Engineer: How does a small helical protein grip a surface where exposed carboxylates mingle with basic and nonpolar side chains? The target is a bacterial DUF2848 domain-containing protein, and the minibinder has 68 residues, so any higher number belongs to the target.

Target: MKGVGIVKFKVLAKSGEEKIIDFVPKHIINAGYTGRDQAAVQAHIDELKEEGIPAPDKTPVYFVKFIDKITQSGGFEVLDETDHSGEAEFALFFDKDEIYVGVGSDHTDRKLETVDIPKAKQIYPNTISKELWKLSDVIDHWDDITLRSWIKVDGERKLFQEAKLTAMLDAADLVERAKKLLCDPNDTEGLVLYSGTVASLFKADYSPYFETELEDPILGRRLGNVYEMTCKSSWYKGN

Starting binder: GAYERLETEAQYQQTVKMLATKQERLADVQAKVARKGSATEEERGFIRHFKSSIAEFKRLIADYEARQ

Co-folded model of the target and the binder:
């Protein structure tokens, strides 16, 4: 596969230094079921299995996405207003012996996931911020960082997700777990790793708007990503 | 951390497993650094993080075991 696209990022170091990198994605992994209390996550999955609800035997779960499934474009098309939503996540970018942190969304089609999850993961791109942090600048206070998202309800921006990163496996743990999935654990150049998401504050209908944020209160800064969806059902009535 | 205190056997068993994993990862990073003769910023951060996690897990495990 030769689907190489360059993603341009601005890296914001805690020193105040800013630099541009041209990132070349080689592998994309989206993690799921990444709650930090993995015993609780596994117990819930075991309960679902006893109730006959399909669930993975082991957590976290990891899905490969095609390397063209990442965007900074600010929007994409959806077919209709049902069964899909953004999921706020932090993302890790491996480049030249550095690991960088961004914020974005794993836009998820819940209907297709009932059919074939690996293929369902390919329908929408992951979204990502234009700015990144160095992981080394934030790892010491990782648990102080907050992940948020907003949707629009009746045109009004409304907080949809909010949790400290204590809700999920931390970046160092997630990195080491992901390396064990690789044939060579050191073959990480160009890897993109999405963290999984946190619970929403409420169940929502369709929103054509999704916004994500990481807030670092220790260094006094934020990363953000916004995208909008254009629904094809406004143009195409289908069969 | 995720827990103030371990309350269930499942939490305990998972924490014991996580402790062993963190100890292995710390040893791996420290061995790599020793072979190279130096540590990158990322490696220093991971070492601090793993050491902190190990200390926390040991405290939680000891607390749970004392309450049996």
């Amino acid at each position: 596969m030769k689907g190489v696209g360059i993603v341009k990022f601005k890296v914001l170091a805690k020193s105040g230094e800013e630099k541009i990198i041209d990132f070349v994605p080689k592998h994309i992994i989206n993690a799921g079921y990444t709650g930090r209390d993995q015993a609780a996550v596994q117990a819930h999955i075991d309960e679902l299995k006893e109730e006959g609800i399909p669930a993975p035997d082991k957590t976290p779960v990891y899905f490969v996405k095609f390397i063209d499934k990442i965007t900074q474009s600010g929007g994409f098309e959806v077919l209709d207003e049902t069964d899909h939503s953004g999921e706020a996540e932090f993302a890790l970018f491996f480049d030249k012996d550095e690991i960088y942190v961004g914020v974005g969304s794993d836009h998820t089609d819940r209907k297709l996931e009932t059919v074939d999850i690996p293929k369902a993961k390919q329908i929408y791109p992951n979204t990502i911020s234009k700015e990144l942090w160095k992981l080394s600048d934030v790892i010491d206070h990782w648990d102080d960082i907050t992940l948020r998202s907003w949707i629009k309800v009746d045109g009004e921006r409304k907080l949809f997700q909010e949790a400290k990163l204590t809700a999920m496996l931390d970046a160092a743990d997630l990195v080491e777990r992901a390396k064990k999935l690789l044939c060579d654990p050191n073959d990480t150049e160009g890897l993109v790793l999405y963290s999984g998401t946190v619970a929403s504050l409420f169940k929502a209908d369709y929103s054509p708007y999704f916004e994500t944020e990481l807030e670092d209160p220790i260094l006094g800064r934020r990363l953000g990503n916004v995208y909008e969806m254009t629904c094809k059902s406004s143009w195409y009535k289908g069969n | 951390g995720a827990y103030e205190r371990l309350e269930t056997e499942a939490q305990y068993q998972q924490t014991v497993k996580m402790l062993a994993t963190k100890q292995e990862r710390l040893a791996d990073v420290q061995a790599k650094v020793a072979r190279k003769g130096s540590a990158t910023e990322e490696e220093r951060g991971f070492i601090r993080h793993f050491k902190s996690s190990i200390a926390e897990f040991k405290r939680l495990i000891a607390d749970y075991e004392a309450r049996q």

Analyst: The structures here are computer models, and every binding effect is predicted from them, not measured.

Engineer: Binder Gln11 has no steady partner, while His49, on helix 2, lies against Ile139 and Ala172 and hydrogen-bonds to Asp170. Should I worry about Q11V/H49Q?

Analyst: Yes, binding is predicted to worsen, with no reliable placement. Losing the histidine ring is the likelier cause, though neither substitution is isolated.

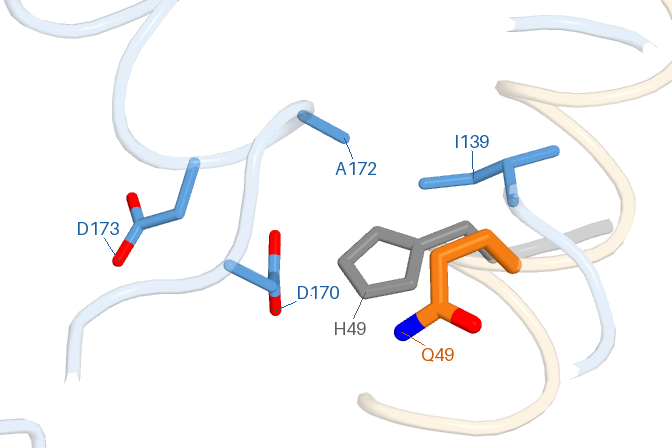
H49Q overlaid on the earlier pose near Ile139, Asp170 and Ala172, with the old side chain gray, the new orange and target residues blue. Here and below, any dashes link polar atoms that lie close in one sampled model; the text follows the consensus of the predictions, so the two can differ.

Engineer: Binder Ala10 grazes target Ala39, and Glu24 grazes Lys180. Glu41 pairs with Lys134, and Phe46 rests on Leu135, Ala172 and Val175. Before I order A10E/E24A/E41D/F46R, does it hurt?

Analyst: Yes, predicted binding suffers, and the pose is uncertain. A charge on that nonpolar patch is plausibly costly, but the other substitutions may contribute.

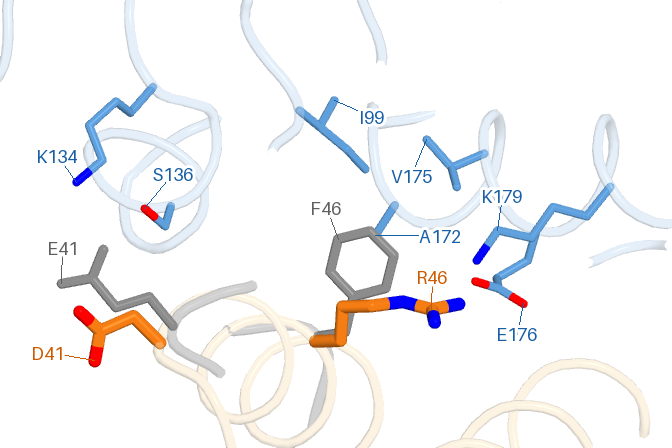
F46R and E41D overlaid on the earlier pose near Lys134, Ala172 and Val175.

Engineer: Binder Lys22, on helix 1, only brushes Asp170 and Asp173. If I change it along with Phe46, as K22F/F46I, does binding go down?

Analyst: Yes, it is expected to drop, and no convincing complex forms. Branched isoleucine may cover the patch less well than a ring, though K22F confounds that reading.

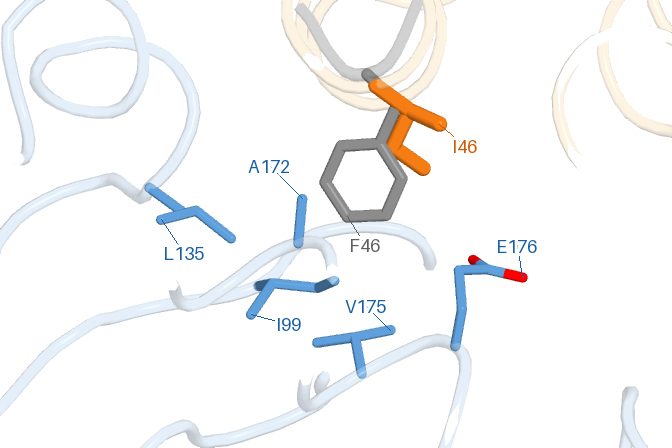
F46I overlaid on the earlier pose near Leu135, Ala172 and Val175.

Engineer: Binder Glu42, early in helix 2, touches Ile99 and sits near Glu98. Could E42P wreck binding?

Analyst: No, a large gain is predicted, making this the working design. Pro42 meets Asp97, Glu98 and Ile99, while binder Thr40 reaches Asp97 and Gly1's backbone hydrogen-bonds to Asp143. Removing charge repulsion probably helps, and a helix's first turn tolerates proline.

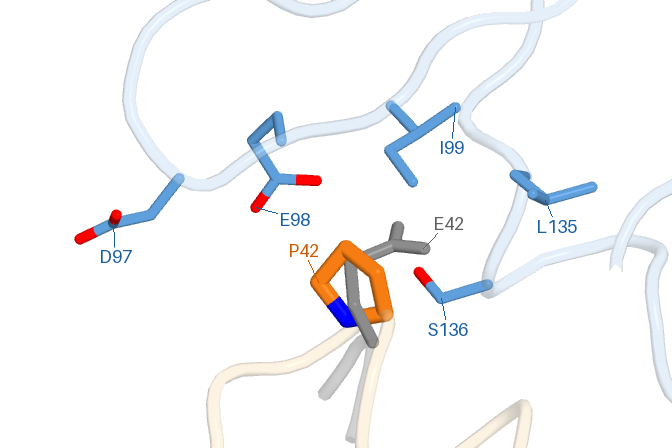
E42P beside Asp97, Glu98 and Ile99.

Engineer: Binder Ala2 skims Thr166, Gly45 skims Ile139, and Met18 lacks a steady contact. Before I order A2N/M18Q/P42L/G45W, which also replaces that proline, does it hurt?

Analyst: Yes, modelled binding suffers badly, with no dependable pose. Tryptophan may not fit where glycine faces the target, but that is one suspect among four.

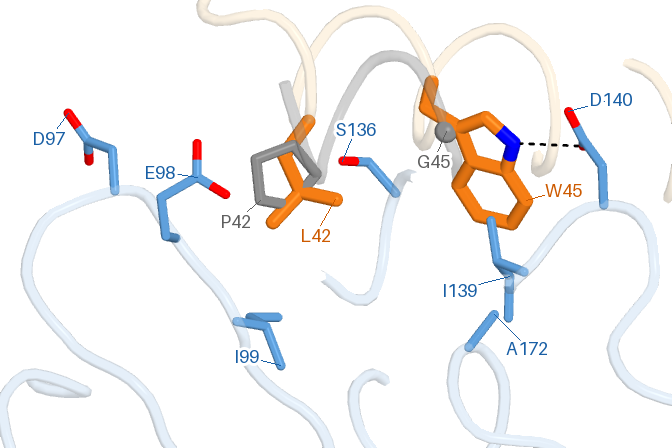
P42L and G45W with Ile99, Ser136 and Ile139.

Engineer: If I introduce only P42L, replacing the ring against Asp97, Glu98 and Ile99, does binding fall?

Analyst: No, it holds steady in the prediction, so proline stays. Leucine touches Glu98, Ile99, Leu135 and Ser136, while binder Lys32 loses a hydrogen bond to Asn186. Either uncharged side chain seems acceptable.

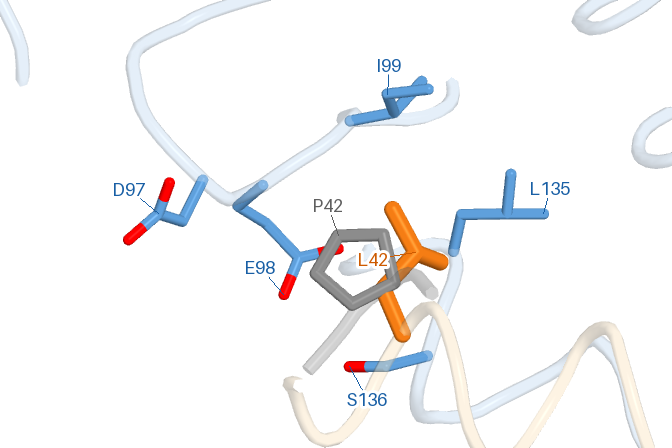
P42L among Glu98, Ile99, Leu135 and Ser136.

Engineer: Binder Arg25, on helix 1, forms a salt bridge with Asp173 and leans on Glu176, near the positive Arg177 and Lys180. Ala2 still skims Thr166. Should A2T/R25V worry me?

Analyst: Yes, binding is predicted to worsen greatly. Val25 keeps only Glu176, and binder Asp28 loses its bridge to Lys180. Thr2 and Tyr3 meet target Asp37, and Lys22 pairs with Asp173, apparently without compensating.

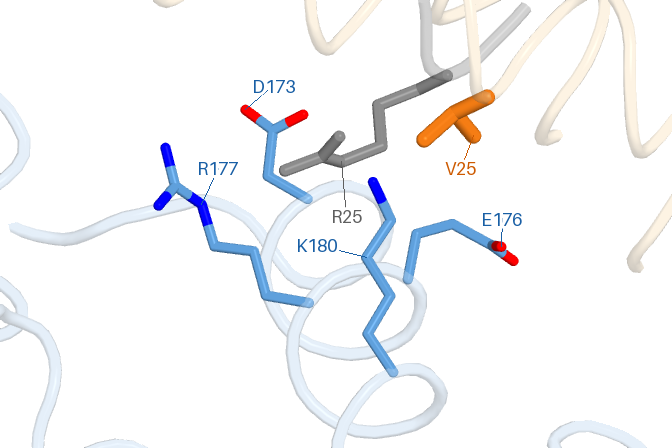
R25V facing Asp173, Glu176, Arg177 and Lys180.

Engineer: Before I order R25T alone, does replacing that Asp173-bound arginine hurt?

Analyst: Yes, computed binding suffers. Threonine also keeps only Glu176, and the bridges from binder Lys22 to Asp170 and Asp28 to Lys180 disappear. A short, branched side chain probably cannot span this target helix.

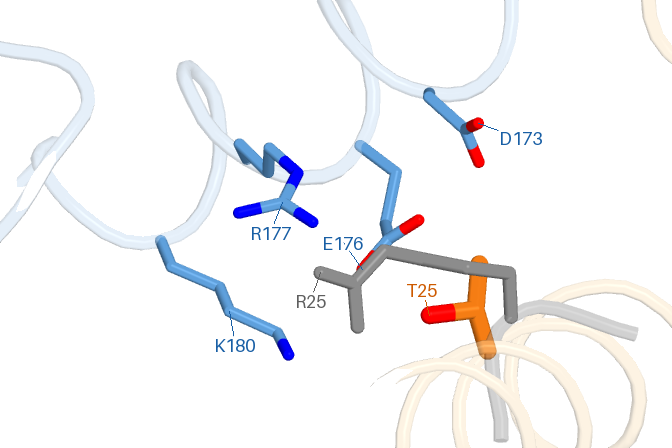
R25T facing Asp173, Glu176, Arg177 and Lys180.

Engineer: Binder Lys22, Arg25 and Arg48 pair with Asp170, Asp173 and Asp140 respectively, and Pro42 adjoins Glu98. If I introduce K22Y/R25V/P42D/R48A, does binding go down?

Analyst: Yes, the predicted drop is steep, with no trustworthy placement. Removing positive charges while adding an acid likely suits this acidic surface poorly, though individual effects are unresolved.

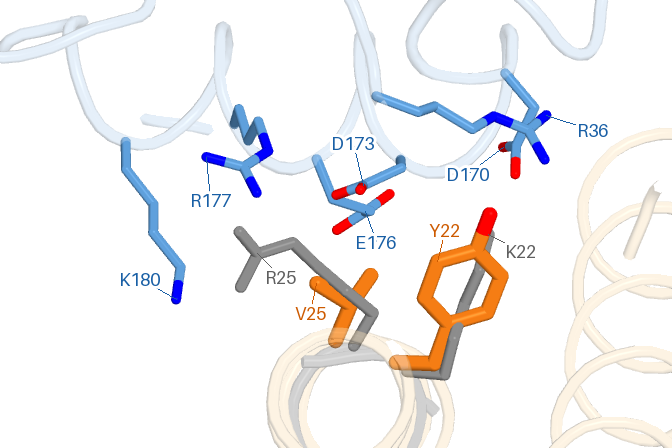
R25V and K22Y overlaid on the earlier pose near Asp170, Asp173 and Glu176.

Engineer: Binder Phe46 still covers Leu135, Ala172 and Val175. Should I worry about F46M?

Analyst: Yes, binding is predicted to weaken sharply, and the binder finds no clear pose. Methionine is nonpolar too, so the patch seems to need the ring's breadth and rigidity.

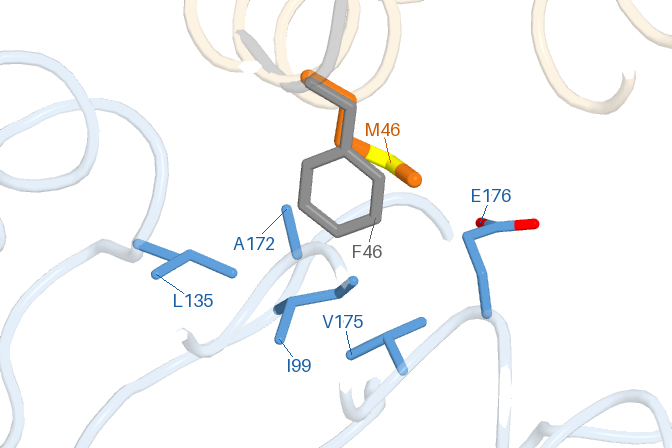
F46M overlaid on the earlier pose near Leu135, Ala172 and Val175.

Engineer: Binder Glu7, in a loop, has no regular partner, and Glu41 touches Ser136. Before E7R/E41D goes on the order sheet, does it hurt?

Analyst: No, it is essentially neutral in the model and is not kept. Arg7 stays unengaged. Asp41 pairs with Lys134 but sits near Glu98, so attraction and repulsion may cancel.

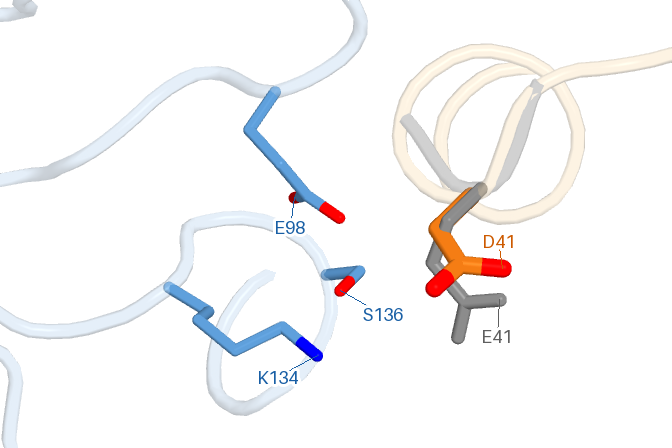
E41D beside Glu98, Lys134 and Ser136.

Engineer: Binder Gly1 bonds through its backbone to Asp143, and Phe46 occupies the nonpolar patch. With G1L/F46M, does binding go down?

Analyst: Yes, predicted binding drops heavily, without a settled pose. F46M alone does likewise, so this says little about Leu1.

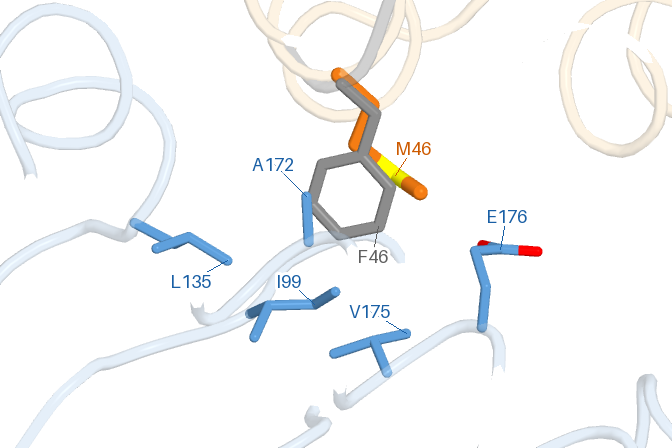
F46M overlaid on the earlier pose near Ile99, Leu135 and Val175.

Engineer: Binder Pro42 lies along Asp97 to Ile99, and His49 contacts Ile139, Asp170 and Ala172. Might P42L/H49Y wreck binding?

Analyst: No, it is predicted to enhance it, and both enter the working design. Leu42 meets Ile99, Leu135 and Ser136. Tyr49 touches Ile139, Trp142 and Asp170 and hydrogen-bonds to Asp143. Since P42L alone is neutral, tyrosine's longer reach probably supplies the gain.

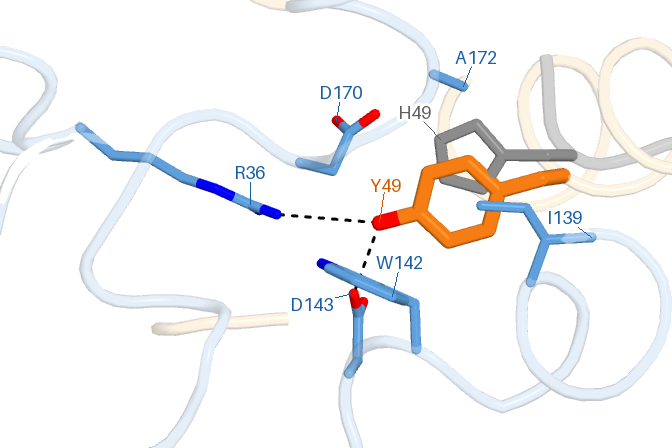
H49Y among Ile139, Trp142, Asp143 and Asp170.

Engineer: Binder Phe50, on helix 2, sits against Ala172. Before I order F50L, does it hurt?

Analyst: Yes, expected binding suffers greatly, and no reliable complex emerges. That modest contact hardly explains so large a loss, but the ring may also brace its binder neighbours.

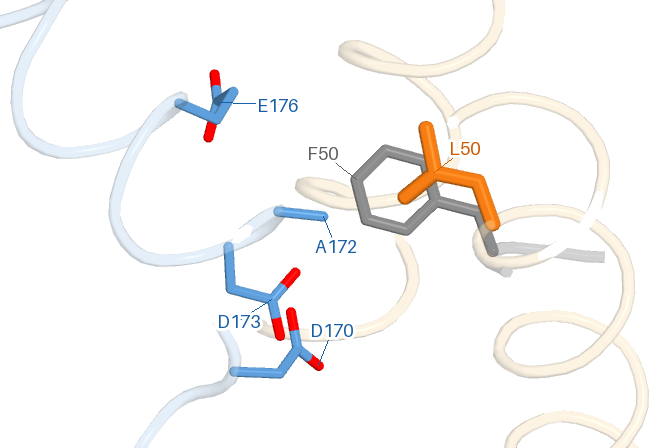
F50L near Ala172, Asp173 and Glu176.

Engineer: Binder Ala2 grazes Thr166, Arg25 pairs with Asp173, Tyr49 bonds to Asp143, and Phe50 covers Ala172. If I introduce A2H/R25K/Y49K/F50K, does binding fall?

Analyst: Yes, it is predicted to fall a long way, with placement uncertain. Lysines probably cannot replace aromatic packing, even near acids, although no substitution is isolated.

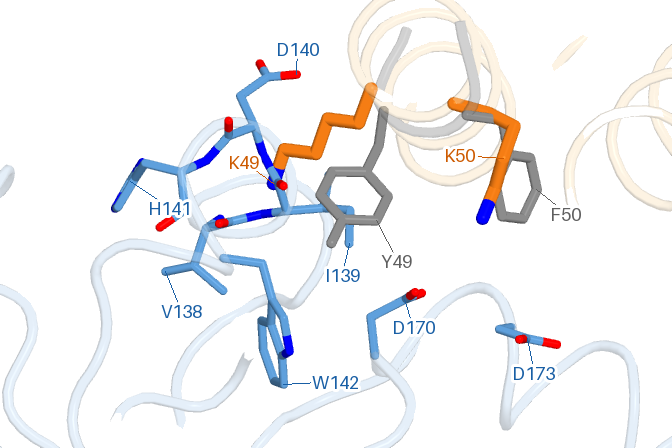
Y49K and F50K overlaid on the earlier pose near Ile139, Trp142 and Asp170.

Engineer: Binder Asp28 pairs with Lys180, while Glu41 touches Ser136 near Glu98 and Asp137. Should I be concerned about D28L/E41A?

Analyst: Yes, binding is predicted to worsen. Leu28 finds no lasting partner, Ala41 scarcely reaches Ser136, and binder Glu24 also loses its bridge to Lys180. Losing those bridges may outweigh any relief from repulsion.

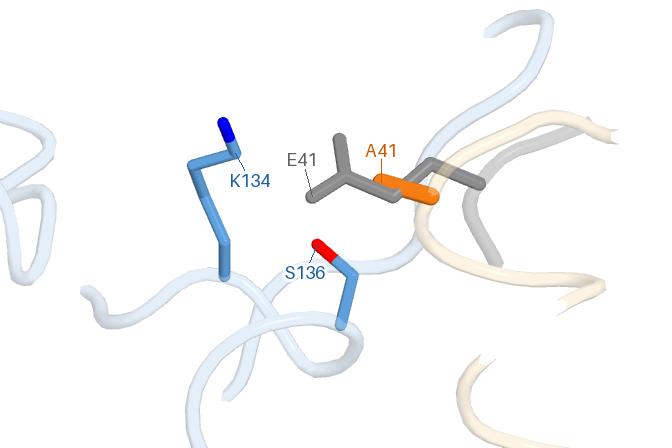
E41A beside Lys134 and Ser136.

Engineer: Binder Gln14 hydrogen-bonds to target Arg36's backbone. Lys22 pairs with Asp170 and Asp173, Arg25 with Asp173, and Tyr49 bonds to Asp143. Before I order Q14A/K22Y/R25F/Y49H, does it hurt?

Analyst: No, it helps predicted binding, and all four are kept. Ala14 nestles against target Gln38 and Ala39, Tyr22 hydrogen-bonds to Asp173, and His49 regains its bond to Asp170. Phe25 lies across Asp173, Glu176, Arg177 and Lys180, plausibly covering their hydrocarbon portions without arginine's repulsion. The credit belongs to the group.

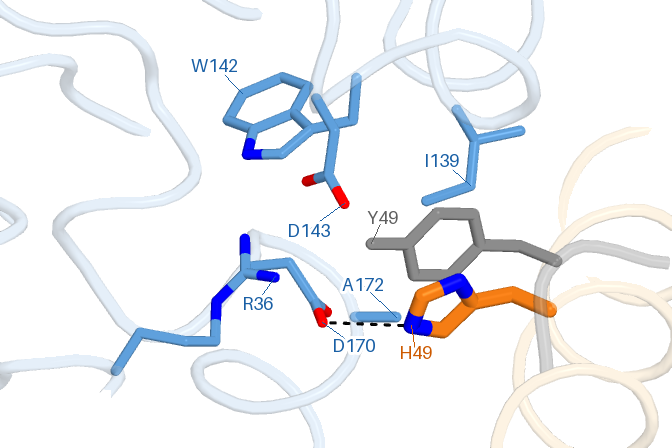
Y49H among Ile139, Asp143, Asp170 and Ala172.

Engineer: Which design comes out best overall?

Analyst: That one, predicted to bind far better than the start. Its net substitutions are Q14A/K22Y/R25F/E42L.

Final binder: GAYERLETEAQYQATVKMLATYQEFLADVQAKVARKGSATELERGFIRHFKSSIAEFKRLIADYEARQ

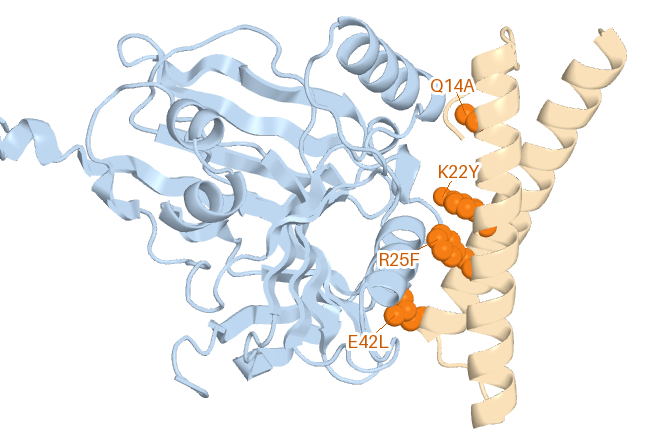
The final complex, target pale blue and binder pale orange, with side chains that differ from the start as orange spheres.

Engineer: What does this target want from a binder?

Analyst: The predictions favor an aromatic centre on helix 2, with Phe46 over Leu135, Ala172 and Val175, and Phe50 alongside. Binder position 49 suits a hydrogen-bonding ring, histidine or tyrosine, and position 42 suits proline or leucine. On helix 1, they favor a large side chain at 25, with Phe25 and Tyr22 appearing together in the best combination, and probably acids at 24 and 28 facing Lys180. They argue against nonaromatic replacements at 46 or 50, short branched residues at 25, and an acid at 42 beside the target's Glu98.